The target is a virion structural protein from an unclassified Caudoviricetes virus: MNLSQFAKLMHDRANSLPERVNKVKIEVATAGLFALARSTPVDTGQAVSNWRVGIGQAVSGVREAYVPGSDRSTEEANRMAMLEAAKRPLQSAKAGQTIHLTNNLDYIDDLDRGKSLQAPPGAMRPAALVVMRFRVKNAKLFTER

The starting design is a 63-residue minibinder: SEEVKKKLEKDRKELLKEIIESMLEELEEKGGKIVIAFSKAEEFINKILEMVKKIREQEEKEK

The site combines a largely nonpolar helical surface, including target F6, M10, V21, M132 and V136, with a strand around I99 to T102 and a loop bearing L141 and F142. The binder rests two helices against the target and pairs its second strand with the target strand through backbone hydrogen bonds. All structures and binding outcomes here are computational predictions, not experimental observations.

The first step changes the binder by R12F, and in silico its affinity improves over the starting design. In the binder's first helix, R12 lies against target M10 and F142, close to the like charge of target R13. Phenylalanine keeps both contacts and packs against R13 as well, plausibly replacing repulsion with a nonpolar fit. This variant becomes the current lead.

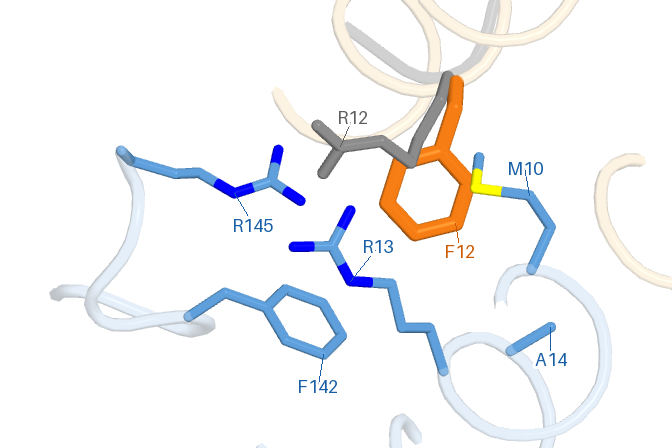
R12F beside target M10, R13 and F142, with the old side chain gray, the new one orange and target residues blue. Throughout, dashed lines are the polar contacts of just the one model drawn; a bond that most other predictions lack is treated as absent in the text.

L16Y+K33S is predicted to render the binder more potent. Leucine in the first helix touches target L17 and F142, whereas tyrosine meets L141 and F142 and hydrogen-bonds to the backbone of A139 and L141. On the binder's second strand, serine turns a packing contact with target T102 into a hydrogen bond. Either change could supply the gain, and both are kept.

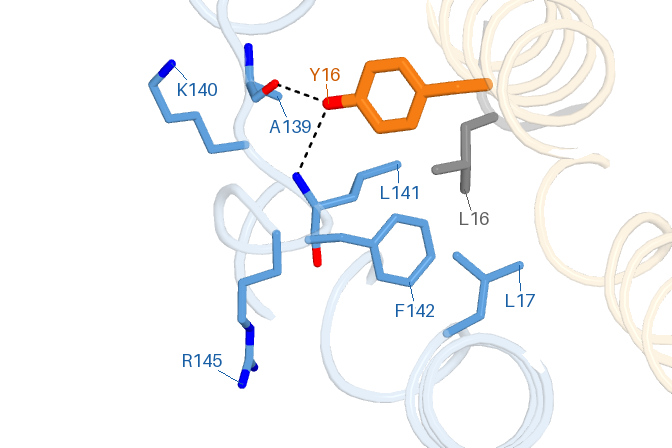
L16Y near target L17, A139, L141 and F142.

With L8I+L27V, modelled binding comes out far weaker than for the current lead. Binder I8 still touches target F6, but the shorter V27, in the first strand, loses target L129 while gaining a backbone hydrogen bond to R133. Binder Y16 also loses both hydrogen bonds. The β-branched side chains may fit less well than leucine, though their effects cannot be separated.

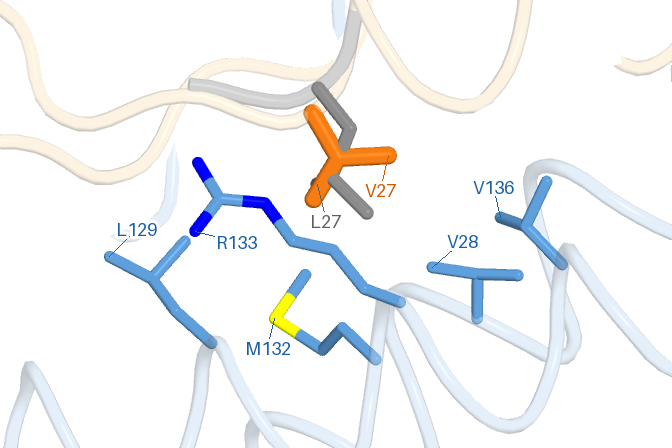
L27V among target L129, M132 and R133.

The Y16Q+E59M variant's computed affinity declines steeply. Glutamine stays against target L141 and F142 without tyrosine's backbone hydrogen bonds, while methionine in the second helix keeps glutamate's contacts with target L3 and S4. A smaller, polar side chain may suit the nonpolar loop residues poorly, but E59M could also contribute.

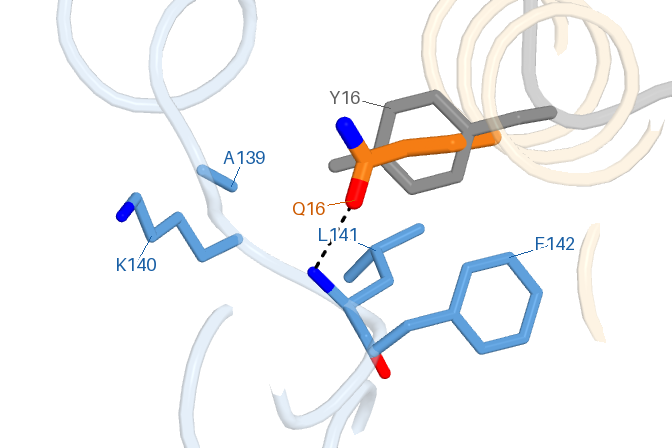
Y16Q beside target A139, L141 and F142.

I36F+I48L is predicted to make the binder less potent. On the second strand, F36 preserves isoleucine's contacts and adds target V28. In the second helix, I48 packs against target M10 and A14, but L48 only grazes A14 and L17. The extra contact does not secure a gain, perhaps because the ring is too bulky or the helix sits more loosely.

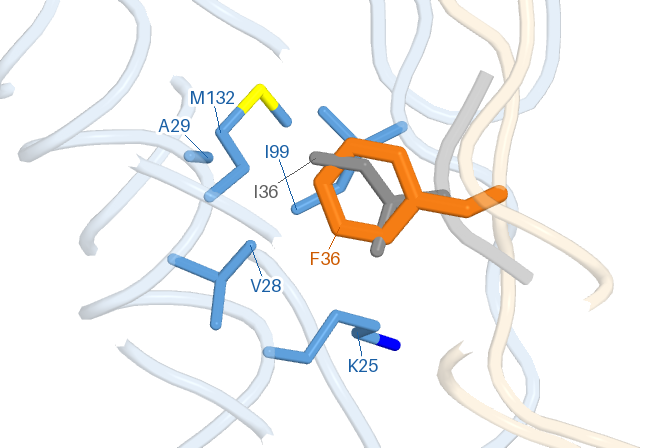
I36F among target K25, V28, A29, I99 and M132.

With I36R+F44I, predicted binding is far weaker. Binder I36 nestles among target K25, A29, I99 and M132 and pairs with the I99 backbone. Arginine gives up all of this and touches target H100 instead, while binder position 44 loses a faint contact with target L17. A charge in the mostly nonpolar pocket is the likelier cause.

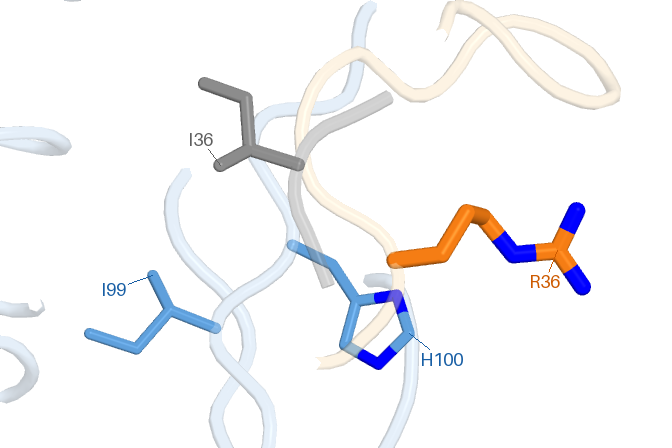
I36R near target I99 and H100, with the old binder overlaid on the new pose.

In silico, the F44L+E59D variant's affinity falls far below that of the current lead. Binder L44 makes no lasting contact, and the shorter D59 keeps target S4 but loses L3. Binder Y16 also loses its hydrogen bonds, suggesting that these second-helix changes disturb the wider pose.

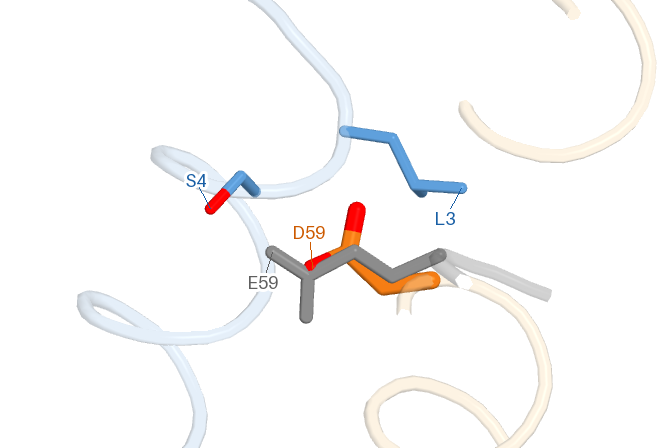
E59D near target L3 and S4, with the old binder overlaid on the new pose.

L8R+E59K renders the binder much less potent in the model. Arginine still meets target F6, but puts a charge where leucine offers a nonpolar surface. Lysine reverses the charge at binder position 59, loses target L3 and scarcely reaches S4. Either could account for the decline.

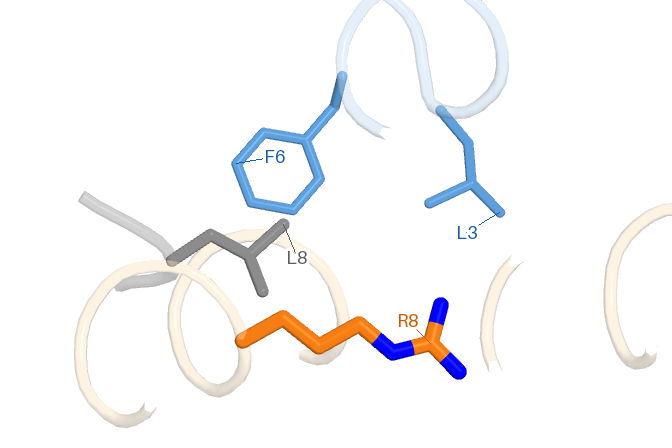
L8R beside target L3 and F6.

With K5I+I45K, computed binding comes out stronger, and both changes pass into the current lead. In the first helix, isoleucine trades lysine's hydrogen bond to the target M1 backbone for packing against L3. In the second, K45 keeps target A14 and P18, presumably through its hydrocarbon stem, but loses L17. The new nonpolar contact may help, although neither change is tested alone.

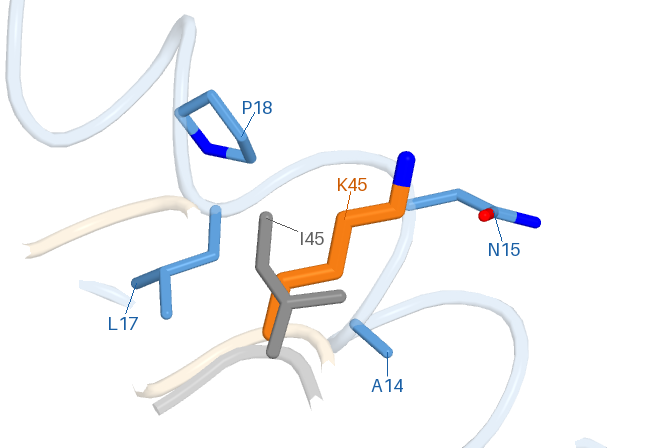
I45K beside target A14, L17 and P18.

The F38Q+V52M variant's predicted affinity declines. Binder F38, in a loop, covers target V21, V24 and K25, whereas glutamine reaches only V21. In the second helix, M52 keeps target M10 but loses H11. Reduced packing at either position could explain the loss.

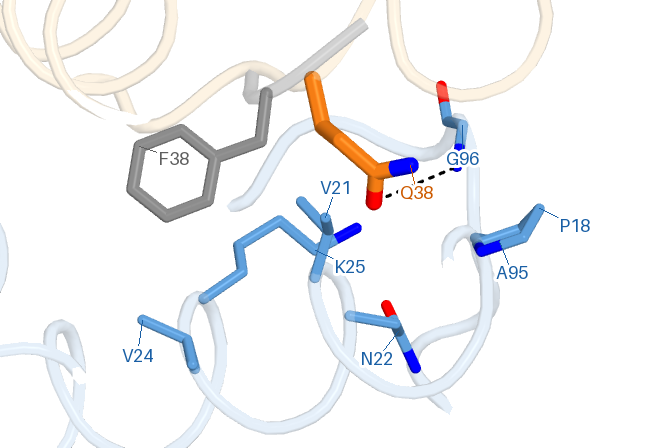
F38Q near target V21, V24 and K25.

Y16L leaves the binder's predicted potency about the same. Leucine loses the hydrogen bond to the target A139 backbone but still packs against L141 and F142. That bond therefore seems dispensable here. Taken with the glutamine variant, this suggests that nonpolar bulk matters more, and that K33S may have contributed to the earlier gain. The current lead retains Y16.

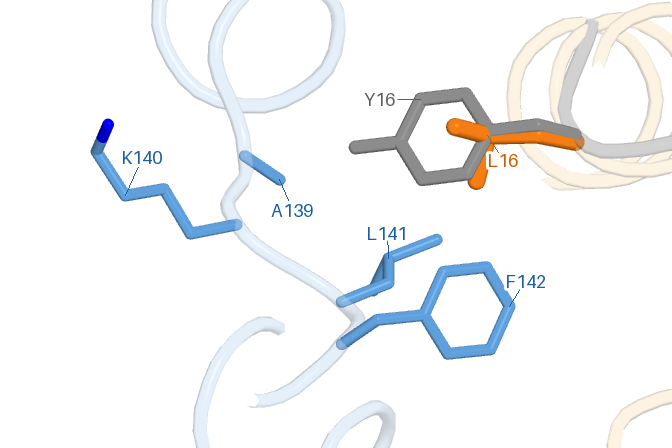
Y16L beside target A139, L141 and F142.

With L24E+R56K, modelled binding is about equal to that of the current lead, and neither change is kept. Binder L24 touches target R133, V136 and K137, while glutamate keeps only V136 and forms no salt bridge. K56 loses arginine's marginal contacts with target A7 and H11. The lost contacts appear to contribute little.

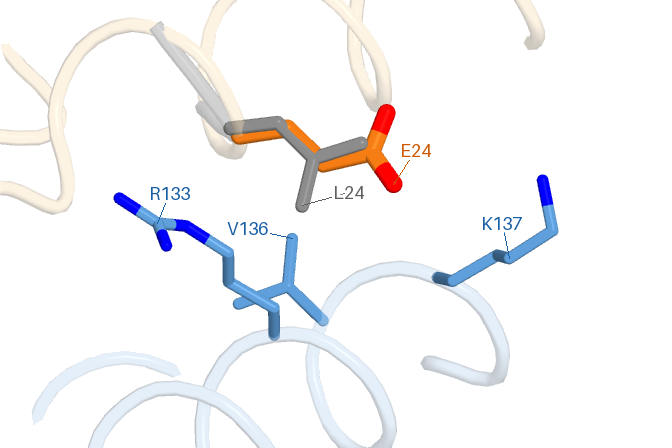
L24E near target R133, V136 and K137.

In silico, the F44Y+K45R variant's affinity is on par with the current lead, which stays in place. Tyrosine brushes target L17 just as phenylalanine does. Arginine retains target A14 and P18 and adds a hydrogen bond to N15, whose value may be offset by competition with water.

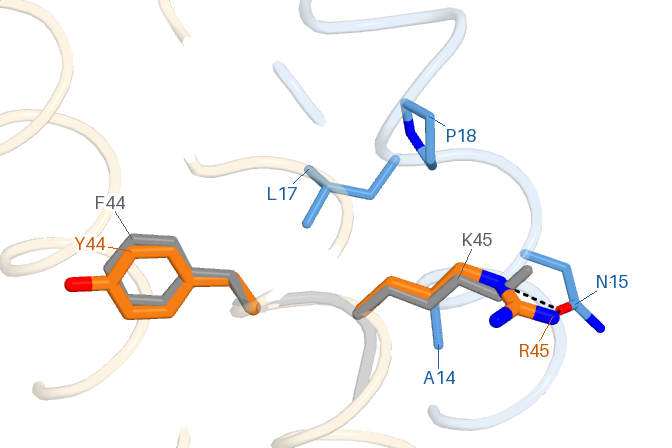
K45R and F44Y near target A14, N15, L17 and P18.

G32Q+I48L is predicted to render the binder neither more nor less potent, and is set aside. In a binder loop, glutamine exchanges glycine's backbone hydrogen bond to target R125 for bonds to the N103 and L105 backbone, and packs against N104 and I108. Binder L48 keeps target A14 but loses M10 and F142. A gain and a loss may cancel, since both variants carrying L48 show thinner packing there.

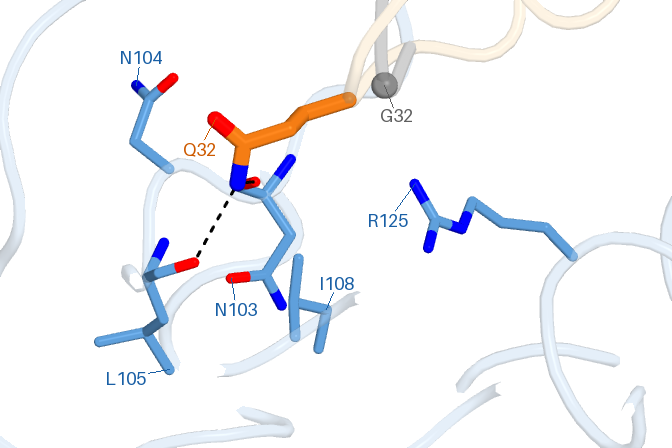
G32Q among target N103, N104, L105, I108 and R125.

With E28T+S33N, computed binding comes out about equal, leaving the current lead unchanged. Binder position 28 only skims target L129 with either side chain. Asparagine preserves serine's hydrogen bond to target T102 and adds some packing, so either small polar residue seems adequate.

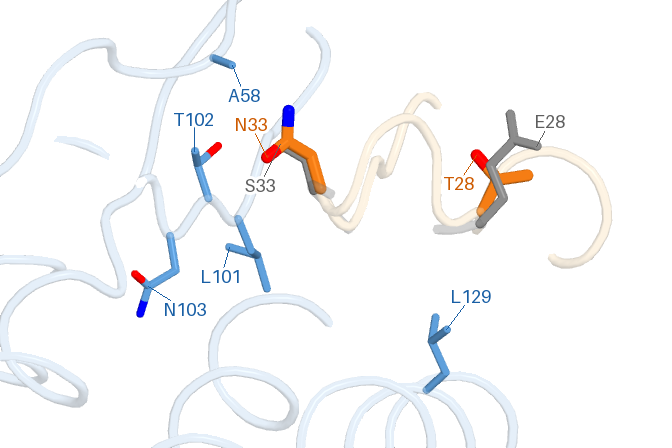
S33N and E28T near target T102 and L129.

The I5L+E62D variant's modelled affinity is level with the current lead, and the pair is not adopted. Leucine keeps target L3 and adds F6, while aspartate loses glutamate's slight contact with target L3. Binder position 5 appears to accept either aliphatic shape.

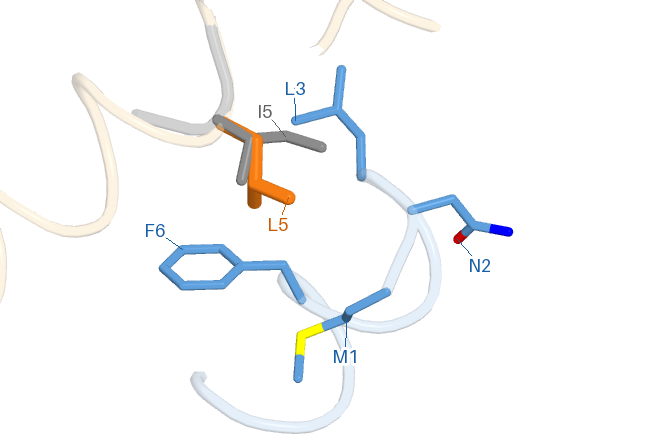
I5L beside target L3 and F6.

F44Y+E59Q makes no clear difference to predicted potency and is not carried forward. Y44 again grazes target L17, and Q59 touches target L3 in place of S4. A negative charge at binder position 59 thus seems unnecessary. The earlier large losses involving this position may reflect those particular side chains or their accompanying changes.

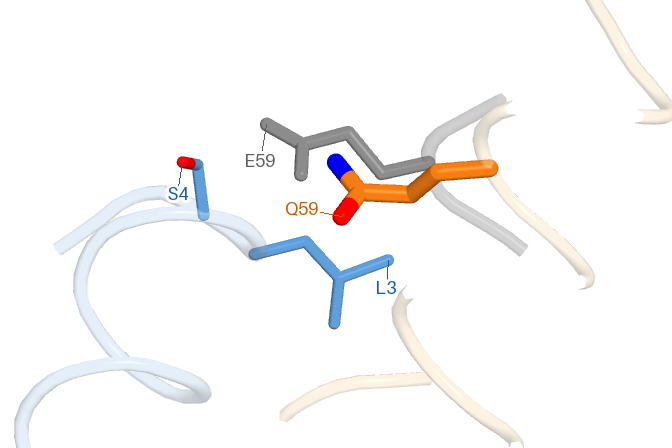
E59Q beside target L3 and S4.

With I20R+I55V, predicted binding is about equal to that of the current lead. Binder I20 hardly reaches the target, whereas arginine hydrogen-bonds to the backbone of target V136, K137 and A139. Binder V55 keeps isoleucine's contacts with target L3, F6 and A7. Binder Y16 loses its bond to target A139, which, along with the cost of desolvating arginine, may offset the new bonds. Neither change is kept.

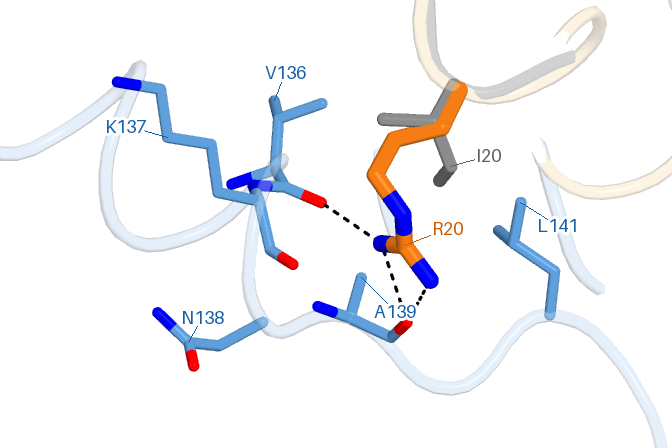
I20R near target V136, K137 and A139.

The best design of the series carries K5I+R12F+L16Y+K33S+I45K and is predicted to bind far more strongly than the starting design: SEEVIKKLEKDFKELYKEIIESMLEELEEKGGSIVIAFSKAEEFKNKILEMVKKIREQEEKEK

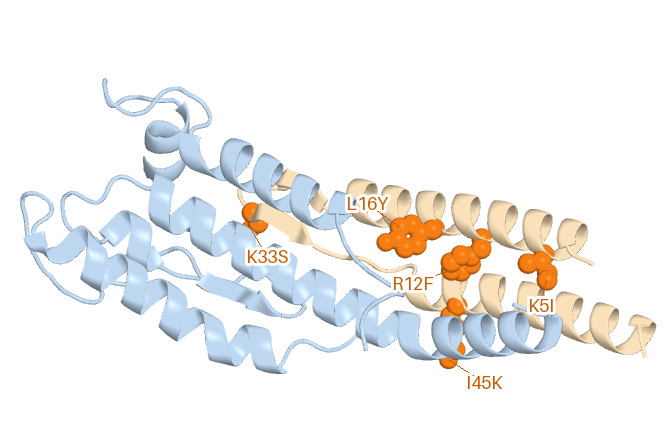
The final complex, with the target pale blue, the binder pale orange and side chains that differ from the start as orange spheres.

Against this target, the predictions favor broad nonpolar packing alongside a paired strand. The clearest preference is for phenylalanine over arginine at binder position 12, beside target M10, R13 and F142. Elsewhere in the first helix, the favored designs have aliphatic residues at 5 and 8 against target L3 and F6, and tyrosine or leucine at 16 against target L141 and F142. Binder I34 and I36 pair with target L101 and I99, with a small polar residue at binder position 33 bonding to target T102. Binder L27, F38, I48 and V52 complete the packing, while position 45 accommodates lysine or arginine.

The predictions also favor keeping an aromatic residue at binder position 44 and glutamate or glutamine at 59. They argue against arginine at 8 or 36, glutamine at 16 or 38, and a shorter side chain at 27, although all of this evidence comes from paired changes. Extra hydrogen bonds from binder positions 20, 32 and 45 bring no net predicted gain in the pairs tried, so preserving the nonpolar fit appears the better priority.